# Shaping a minibinder for a bacterial cadherin-like domain

The target, a cadherin-like domain-containing protein from Acetobacteraceae, poses a mixed chemical problem. Its arginines are charged and flexible, its prolines are rigid and lack a backbone hydrogen to donate, and its leucines are greasy. A binder must accommodate these different chemistries on one surface.

Target sequence: MRGAIGAVAMALLGGAPAVGQSPATPGPTCEVPPFRGMTQPGGADARMSVSNTGGSCRIRLWADVEARQPFASVTLTRPPTQGSVTILPEGVAYRPNPGYRGPDLFEVAASGTVRGNPISGRIRVEVTVLPPP

Starting design, a 90-residue minibinder: MSLEELIERMIERVEEEANVERNSAERIVEEFFRELAKYEGNFEEAFKALKKKYLEYYKGVNPDDVSYFIAMVYKIFRREWEKYLEERRR

Predicted structure:
């Protein structure tokens, strides 16, 4: 249910001030703030906030962002302790253990080629697991 | 193109091009249109307000990464906004 966007559209179409509708949009969280530097010597640090609804939260990892080219190989180098990670063609997905809330952490290494050149990277993901909305 | 179609297209483009999950794309587009209403359709003032909010929201994240993300969102919103305005002139 995505009613908040509809309310904003109505306000703009009318040209008048919106009736004080700023609807809360409660829903599952899967938020990964921007990060770069996977292929730099220190690797990237990313954060993830995820609601524990039984689903997972994806991080897309691109060897070439503009071409949307994923890494050829992705390996979980530090598994999380309060969830699980699934390797996907375009990145990874984290799923919290049922009932867990609090911090978690995992690390991933990745490799491939871009325009014939070898490329490698790694990322450390600090997870905050939130209760269901 | 209706306003609702513009909103949906902006969400889709942010999700795809800025590499965020759909809920996050919906949130930033929703907040942009709230600012747009507040500034009576002035795109640049609305985006300036949105940028200020997101710089604070991502406080503690690498500022170069945040700036890159915001620049991508600006490019997407400007492009789709101009298409919308151009189609309405017909």
């Amino acid at each position: 249910m995505r009613g908040a966007i509809g309310a904003v559209a109505m306000a703009l179409l009318g040209g008048a001030p919106a009736v004080g509708q700023s609807p809360a949009t409660p829903g599952p969280t899967c938020e990964v703030p921007p990060f770069r530097g996977m292929t730099q010597p220190g690797g990237a640090d990313a954060r993830m906030s995820v609601s524990n609804t039984g689903g997972s939260c994806r991080i897309r990892l691109w060897a070439d962002v503009e071409a949307r080219q994923p890494f050829a190989s992705v390996t979980l180098t530090r598994p999380p302790t309060q969830g699980s990670v699934t390797i996907l063609p375009e990145g990874v997905a984290y799923r919290p253990n049922p009932g867990y809330r609090g911090p978690d952490l995992f690390e991933v290494a990745a490799s491939g080629t871009v325009r014939g050149n070898p490329i490698s990277g790694r990322i450390r993901v600090e997870v905050t697991v939130l209760p269901p909305p | 193109m209706s306003l609702e179609e513009l909103i949906e297209r902006m969400i889709e483009r942010v999700e795809e091009e800025a590499n965020v999950e759909r809920n996050s794309a919906e949130r930033i587009v929703e907040e942009f249109f709230r600012e747009l209403a507040k500034y009576e359709g002035n795109f640049e003032e609305a985006f300036k307000a949105l940028k200020k909010k997101y710089l604070e929201y991502y406080k503690g994240v690498n500022p170069d990464d945040v700036s890159y993300f915001i620049a991508m969102v600006y490019k997407i919103f400007r492009r789709e906004w101009e298409k919308y305005l151009e189609e309405r002139r017909r």

All structures and binding outcomes here come from computation, not measurement. Each mutant is built from and compared with the reference, the best design so far. Initially this is the starting design, which the prediction cannot place reliably on the target. Residues belong to the binder unless identified as the target's.

## 1. F33W and Y57Q

F33 in helix 2 becomes a larger aromatic, and Y57 in helix 3 becomes an amide. Neither has known partners. The pair is predicted to diminish binding and is dropped. The mutant's placement is also uncertain, so contacts cannot explain the result.

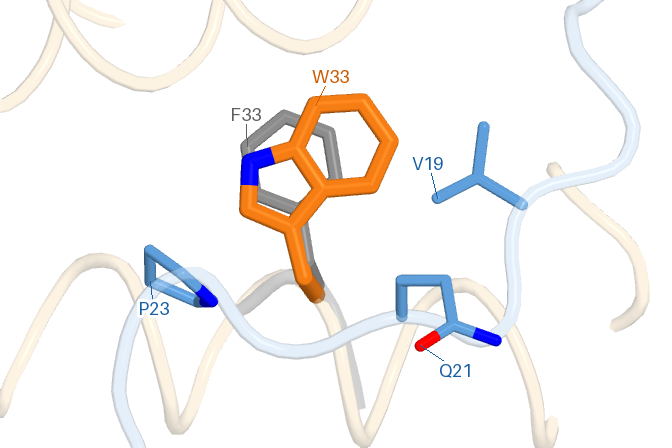
F33W near target V19, Q21 and P23, with the old binder overlaid on the new pose, the old side chain gray, the new orange and target residues blue. In every panel, a dashed line is a polar contact in that particular model; the text counts only contacts that most of the models share.

## 2. S24T, Y58W, Y84F and R89A

These replacements fall in helix 2 (S24), helix 3 (Y58) and helix 4 (Y84, R89), all still without dependable contacts. Predicted binding is improved, and this mutant becomes the reference.

A defined pose emerges. W58 hydrogen-bonds to target E31 and lies against target P33 and P34, while T24 grazes target E31. F84 and A89 make no lasting contact. Tryptophan plausibly helps by offering an NH to the carboxylate and a broad face to the prolines, though its contribution is not isolated.

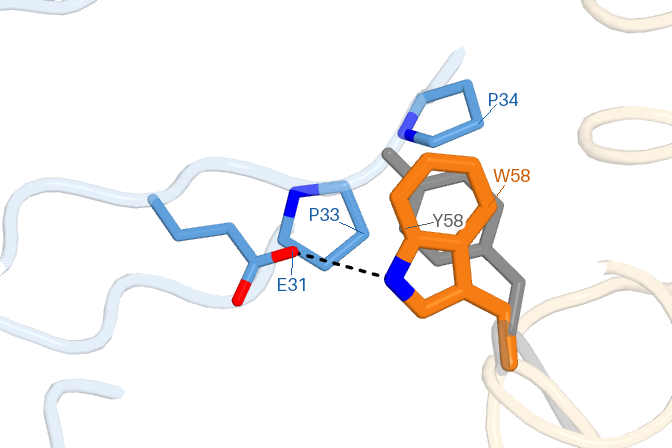
Y58W with target E31, P33 and P34.

## 3. I7L and T24H

I7 in helix 1 has no regular target partner, and T24 only brushes target E31. The mutant comes out behind in the prediction and is discarded. It no longer has a reliable pose. Histidine may crowd the interface, or leucine may disturb the binder's own packing, but the contacts cannot tell us.

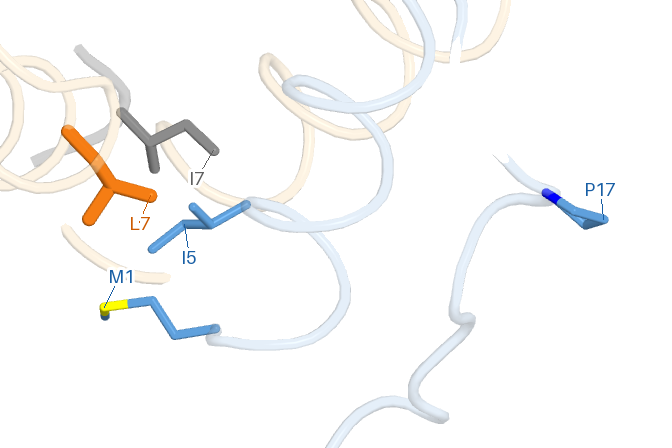
I7L with target M1, I5 and P17.

## 4. E15D and V20G

E15 in helix 1 and V20 in the following loop both hydrogen-bond through their backbones to target R60. The replacements are predicted to boost binding greatly, and both are kept.

The binder repositions. D15 retains its backbone bond and adds a salt bridge to target R60, while the G20 backbone bonds to target R58. N19 gives up earlier hydrogen bonds but settles against target F35 and pairs backbone to backbone with target R60. E16 loses its bridge to that arginine. The shorter acid may position its charge better, and glycine may let the loop fit the target strand more closely.

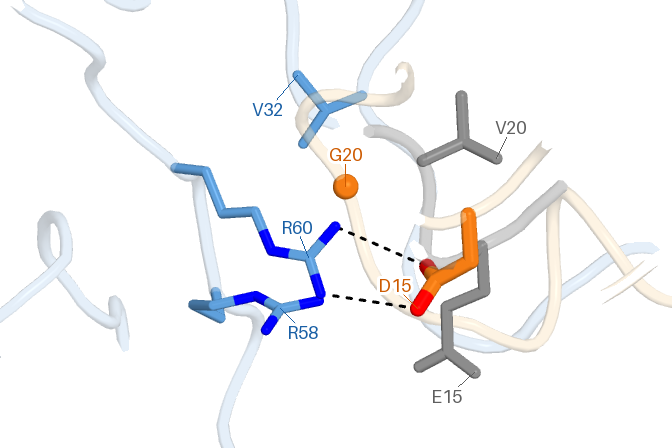
E15D and V20G with target V32, R58 and R60.

## 5. N19D and A37Q

N19 touches target F35 and bonds to the target R60 backbone through both its main chain and its side chain. A37 in helix 2 has no persistent contact. This mutant is expected to be a weaker binder and is set aside.

D19 preserves the other contacts but loses the side-chain bond, as expected when an amide donor becomes a carboxylate. That loss may outweigh Q37 reaching target L12 and a new salt bridge from E21 to target R58.

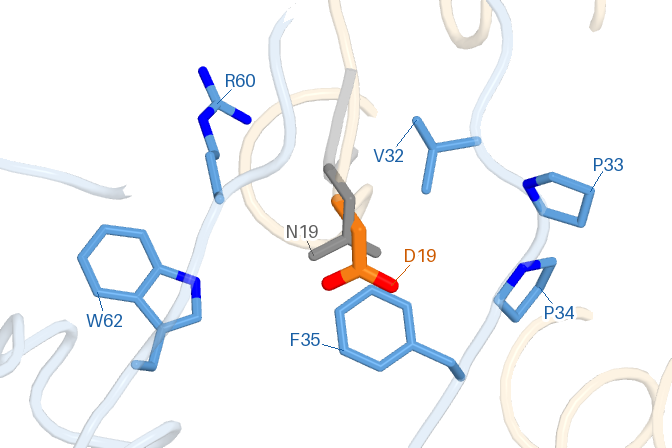
N19D with target V32, P33, P34, F35, R60 and W62.

## 6. E21N and R88L

Loop residue E21 rests against target C30 and R58 and bonds to the latter's backbone. R88 in helix 4 has no stable partner. The pair is predicted to be helpful and enters the reference.

N21 keeps the backbone bond and now touches target V32, while L88 still has no partner. In a shifted pose, G20 takes over backbone pairing with target R60, N19 bonds to the target W62 backbone, and N23 meets target C30. A compact amide may suit this backbone-rich stretch better than a long acid.

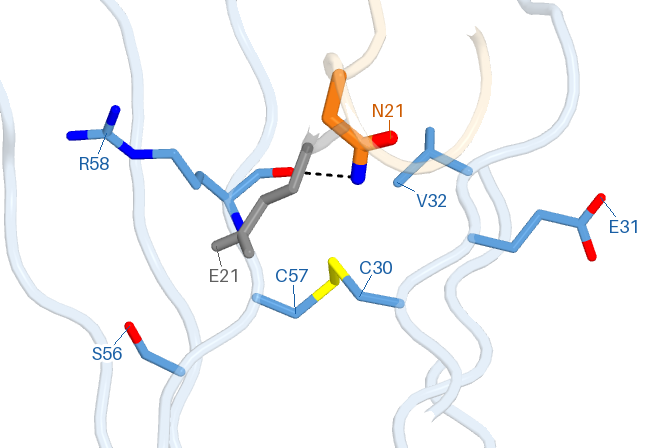
E21N with target C30, E31, V32, S56, C57 and R58.

## 7. A37Q and D64E

A37 now sits against target L12, and D64 in helix 4 skims target R36. Predicted binding is essentially unchanged, so the reference stands. The pose moves, Q37 grazes target M10 and L13, and L85 reaches target I5. E64 remains marginal, suggesting that both replacements lie at a tolerant edge.

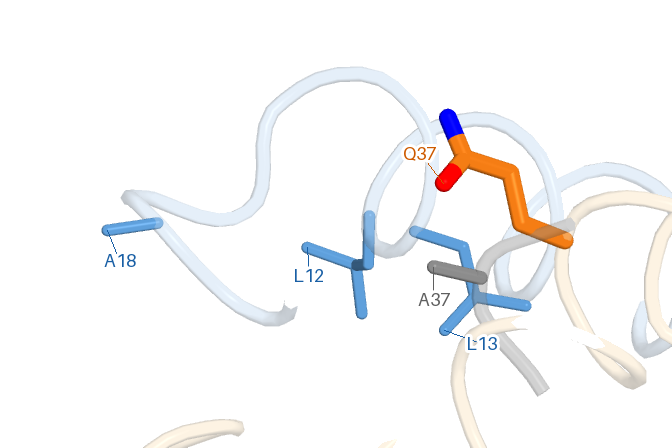
A37Q with target L12, L13 and A18.

## 8. Y57K and F69Y

Y57 leans on and hydrogen-bonds to target E31, while F69 in helix 4 covers target P34. The mutant comes out ahead in the prediction, and both replacements are carried forward.

K57 forms a salt bridge with target E31. Y69 still covers the proline, although A37 loses contact with target L12. Charge pairing is the likelier benefit, but the added hydroxyl is not tested separately.

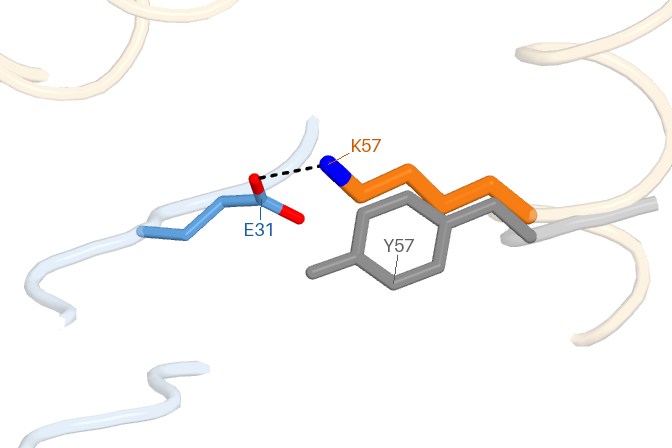
Y57K with target E31.

## 9. E16Y and E40R

E16 in helix 1 lies along target R68, forms a salt bridge with it, and bonds through its backbone to target W62. Loop residue E40 grazes target G6. Predicted binding is reduced, and neither replacement is retained.

Y16 contacts target R60, W62 and R68 without those polar bonds, and R40 finds no partner. The pose shifts, costing D15 its backbone bond and N19 its hold on target F35 and W62. Aromatic bulk seems a poor substitute for the acid.

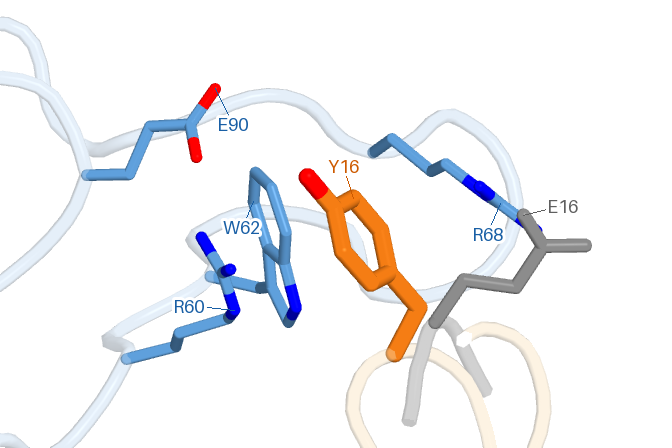
E16Y with target R60, W62, R68 and E90.

## 10. D15E and G60D

D15 holds target R60 by a salt bridge and a backbone bond. Loop residue G60 bonds through its backbone to target R47. This mutant is expected to be a much weaker binder and is rejected.

E15 keeps only the salt bridge, E16 loses its bond to target W62, and W58 stops resting against target E31. D60 preserves its bond, though replacing glycine could strain the loop. The longer acid at 15 may also displace the nearby backbone.

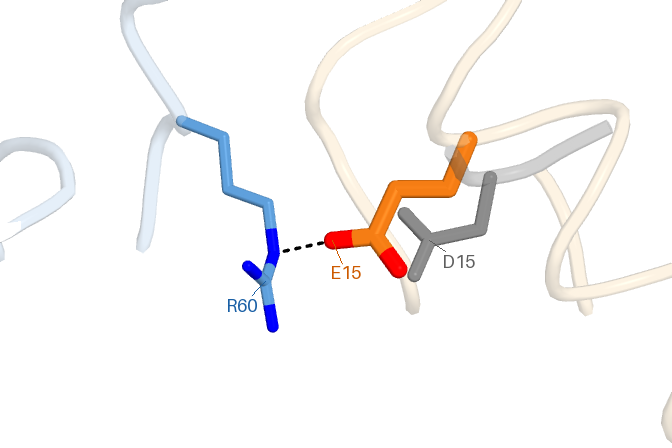
D15E with target R60.

## 11. E17R and N23H

E17 in helix 1 lightly touches target V65 and R68, and N23 in helix 2 contacts target C30. The replacements are predicted to be harmless but bring no clear gain, so they are not adopted.

R17 remains peripheral. H23 extends to target T29, and both it and N21 bond to the target C30 backbone. Losing the bond from E16 to target W62 may offset these additions.

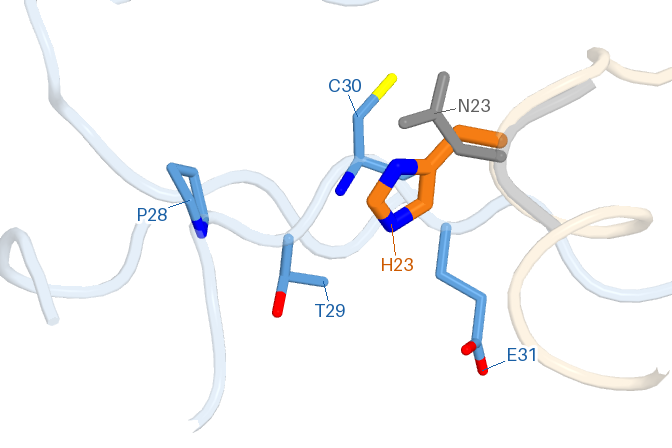
N23H with target P28, T29, C30 and E31.

## 12. K57Y, D64E, D65V and A89E

K57 pairs with target E31, D64 brushes target R36, and A89 has no partner. D65 in helix 4 touches target F35 and grips target R36 through a salt bridge and a bond to its backbone. Predicted binding is sharply reduced, and the reference stays.

In a shifted pose, Y57 trades the salt bridge for a hydrogen bond, and V65 makes only nonpolar contact with target P34, F35 and R36. E64 and E89 engage little or nothing. New contacts with target V8 and L12 apparently cannot repay the lost charge pairs.

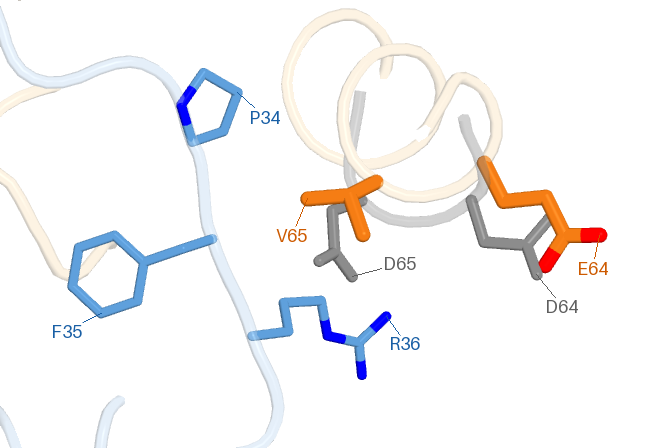
D65V and D64E with target P34, F35 and R36.

## 13. N21F and R27F

N21 contacts target V32 and the target R58 backbone. R27 in helix 2 skims target G27, P28 and E31. The pair is predicted to be very harmful and is abandoned.

F21 lies against target C30 and R58 but cannot make the side-chain hydrogen bond. F27 covers target G27 and P28. The binder moves, and both E16 and N19 lose their bonds to target W62, suggesting that the added bulk unseats the loop.

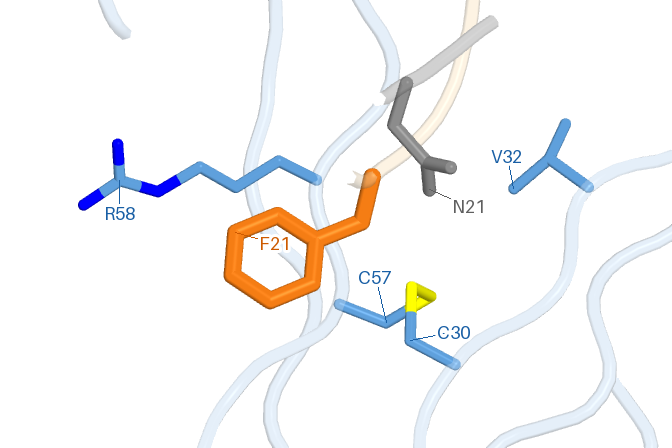
N21F with target C30, V32, C57 and R58.

## 14. D15L, E16R, D64E and D65R

D15, E16 and D65 form salt bridges with target R60, R68 and R36, respectively, and D64 grazes target R36. The mutant comes out far behind in the prediction and is not kept.

Those bridges all disappear. L15 and R65 make only glancing contact, E64 disengages, and R16 puts positive charge beside target R68. Lost charge complementarity is the likely cause, though no single replacement can be blamed.

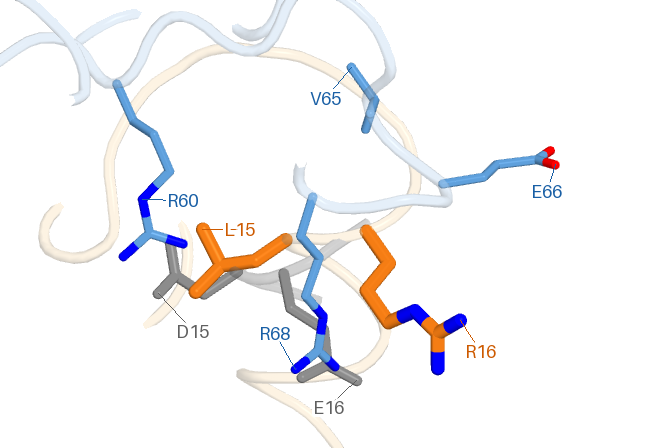
E16R and D15L with target R60, V65, E66 and R68.

## 15. D15E and I28V

D15 binds target R60 through side chain and backbone, while I28 in helix 2 has no consistent target contact. The replacements are predicted to diminish binding and are dropped.

E15 lies along the arginine and keeps the salt bridge, but loses the backbone bond, as in mutant 10. V28 still has no partner. The repetition suggests that the acid's length matters, although valine could also loosen the binder's core.

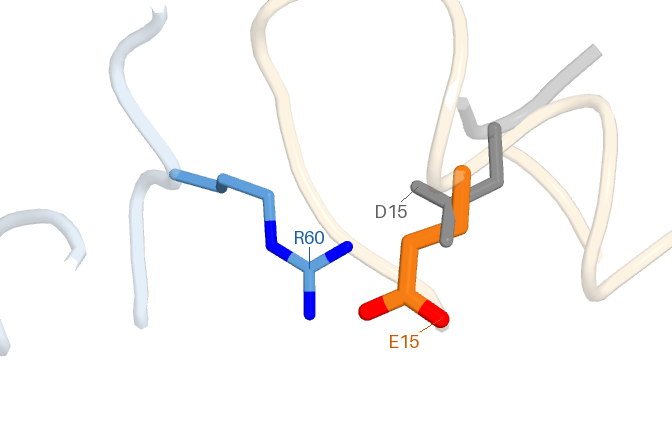
D15E with target R60.

## 16. E16P, N19Q, F33H and A89E

E16 engages target W62 and R68, N19 contacts target F35 and the target W62 backbone, and F33 touches target L13. A89 has no partner. This mutant is expected to be a weaker binder, so the reference remains.

P16 stays against both its neighbors but loses the salt bridge and backbone bond. Q19 keeps its bond and also reaches target L61 and V65. H33 leaves the leucine, and E89 touches nothing consistently. The losses at 16 and 33 plausibly outweigh glutamine's wider reach.

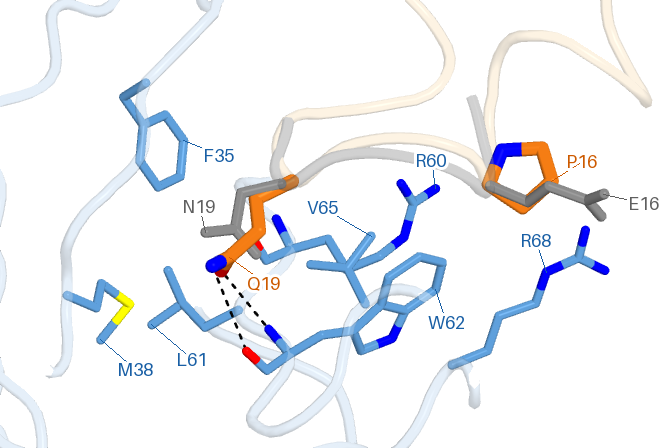
N19Q and E16P with target F35, M38, R60, L61, W62, V65 and R68.

## What the predictions favor

The best design is mutant 8, which carries S24T, Y58W, Y84F, R89A, E15D, V20G, E21N, R88L, Y57K and F69Y. It has a confidently modelled interface and is predicted to bind far better than the start.

Final design: MSLEELIERMIERVDEEANGNRNTAERIVEEFFRELAKYEGNFEEAFKALKKKYLEKWKGVNPDDVSYYIAMVYKIFRREWEKFLEELAR

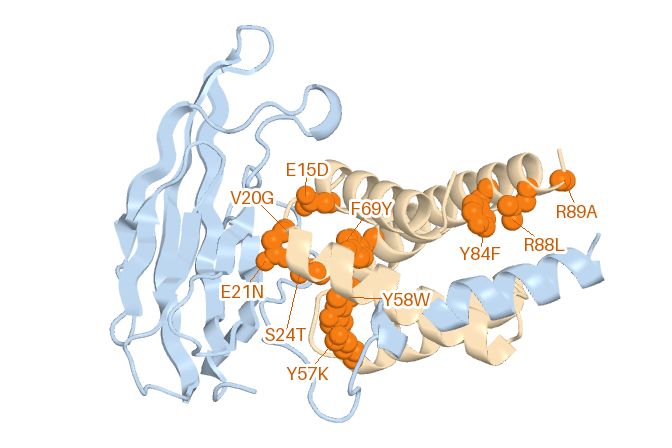
The final complex, with the target pale blue, the binder pale orange and side chains that differ from the start as orange spheres.

Most replacements were made in groups, so individual preferences are inferences. The predictions favor matched charges: a short acid at 15 for target R60, acids at 16 and 65 for target R68 and R36, and lysine at 57 for target E31.

They also favor compact residues that reach the target's backbone. N19, G20, N21 and T24 bond to the main chain of target W62, R60, R58 and V32, respectively. Aromatic W58 and Y69 cover the target's P33–P34 stretch, with W58 also bonding to target E31, while nonpolar L3, F33 and L85 meet the target's N-terminal helical region.

The predictions argue against removing or reversing the paired charges, lengthening D15, or placing an acid at 19 or an aromatic at 21. Extra nonpolar contact is a poor trade here when it costs a salt bridge or a backbone hydrogen bond.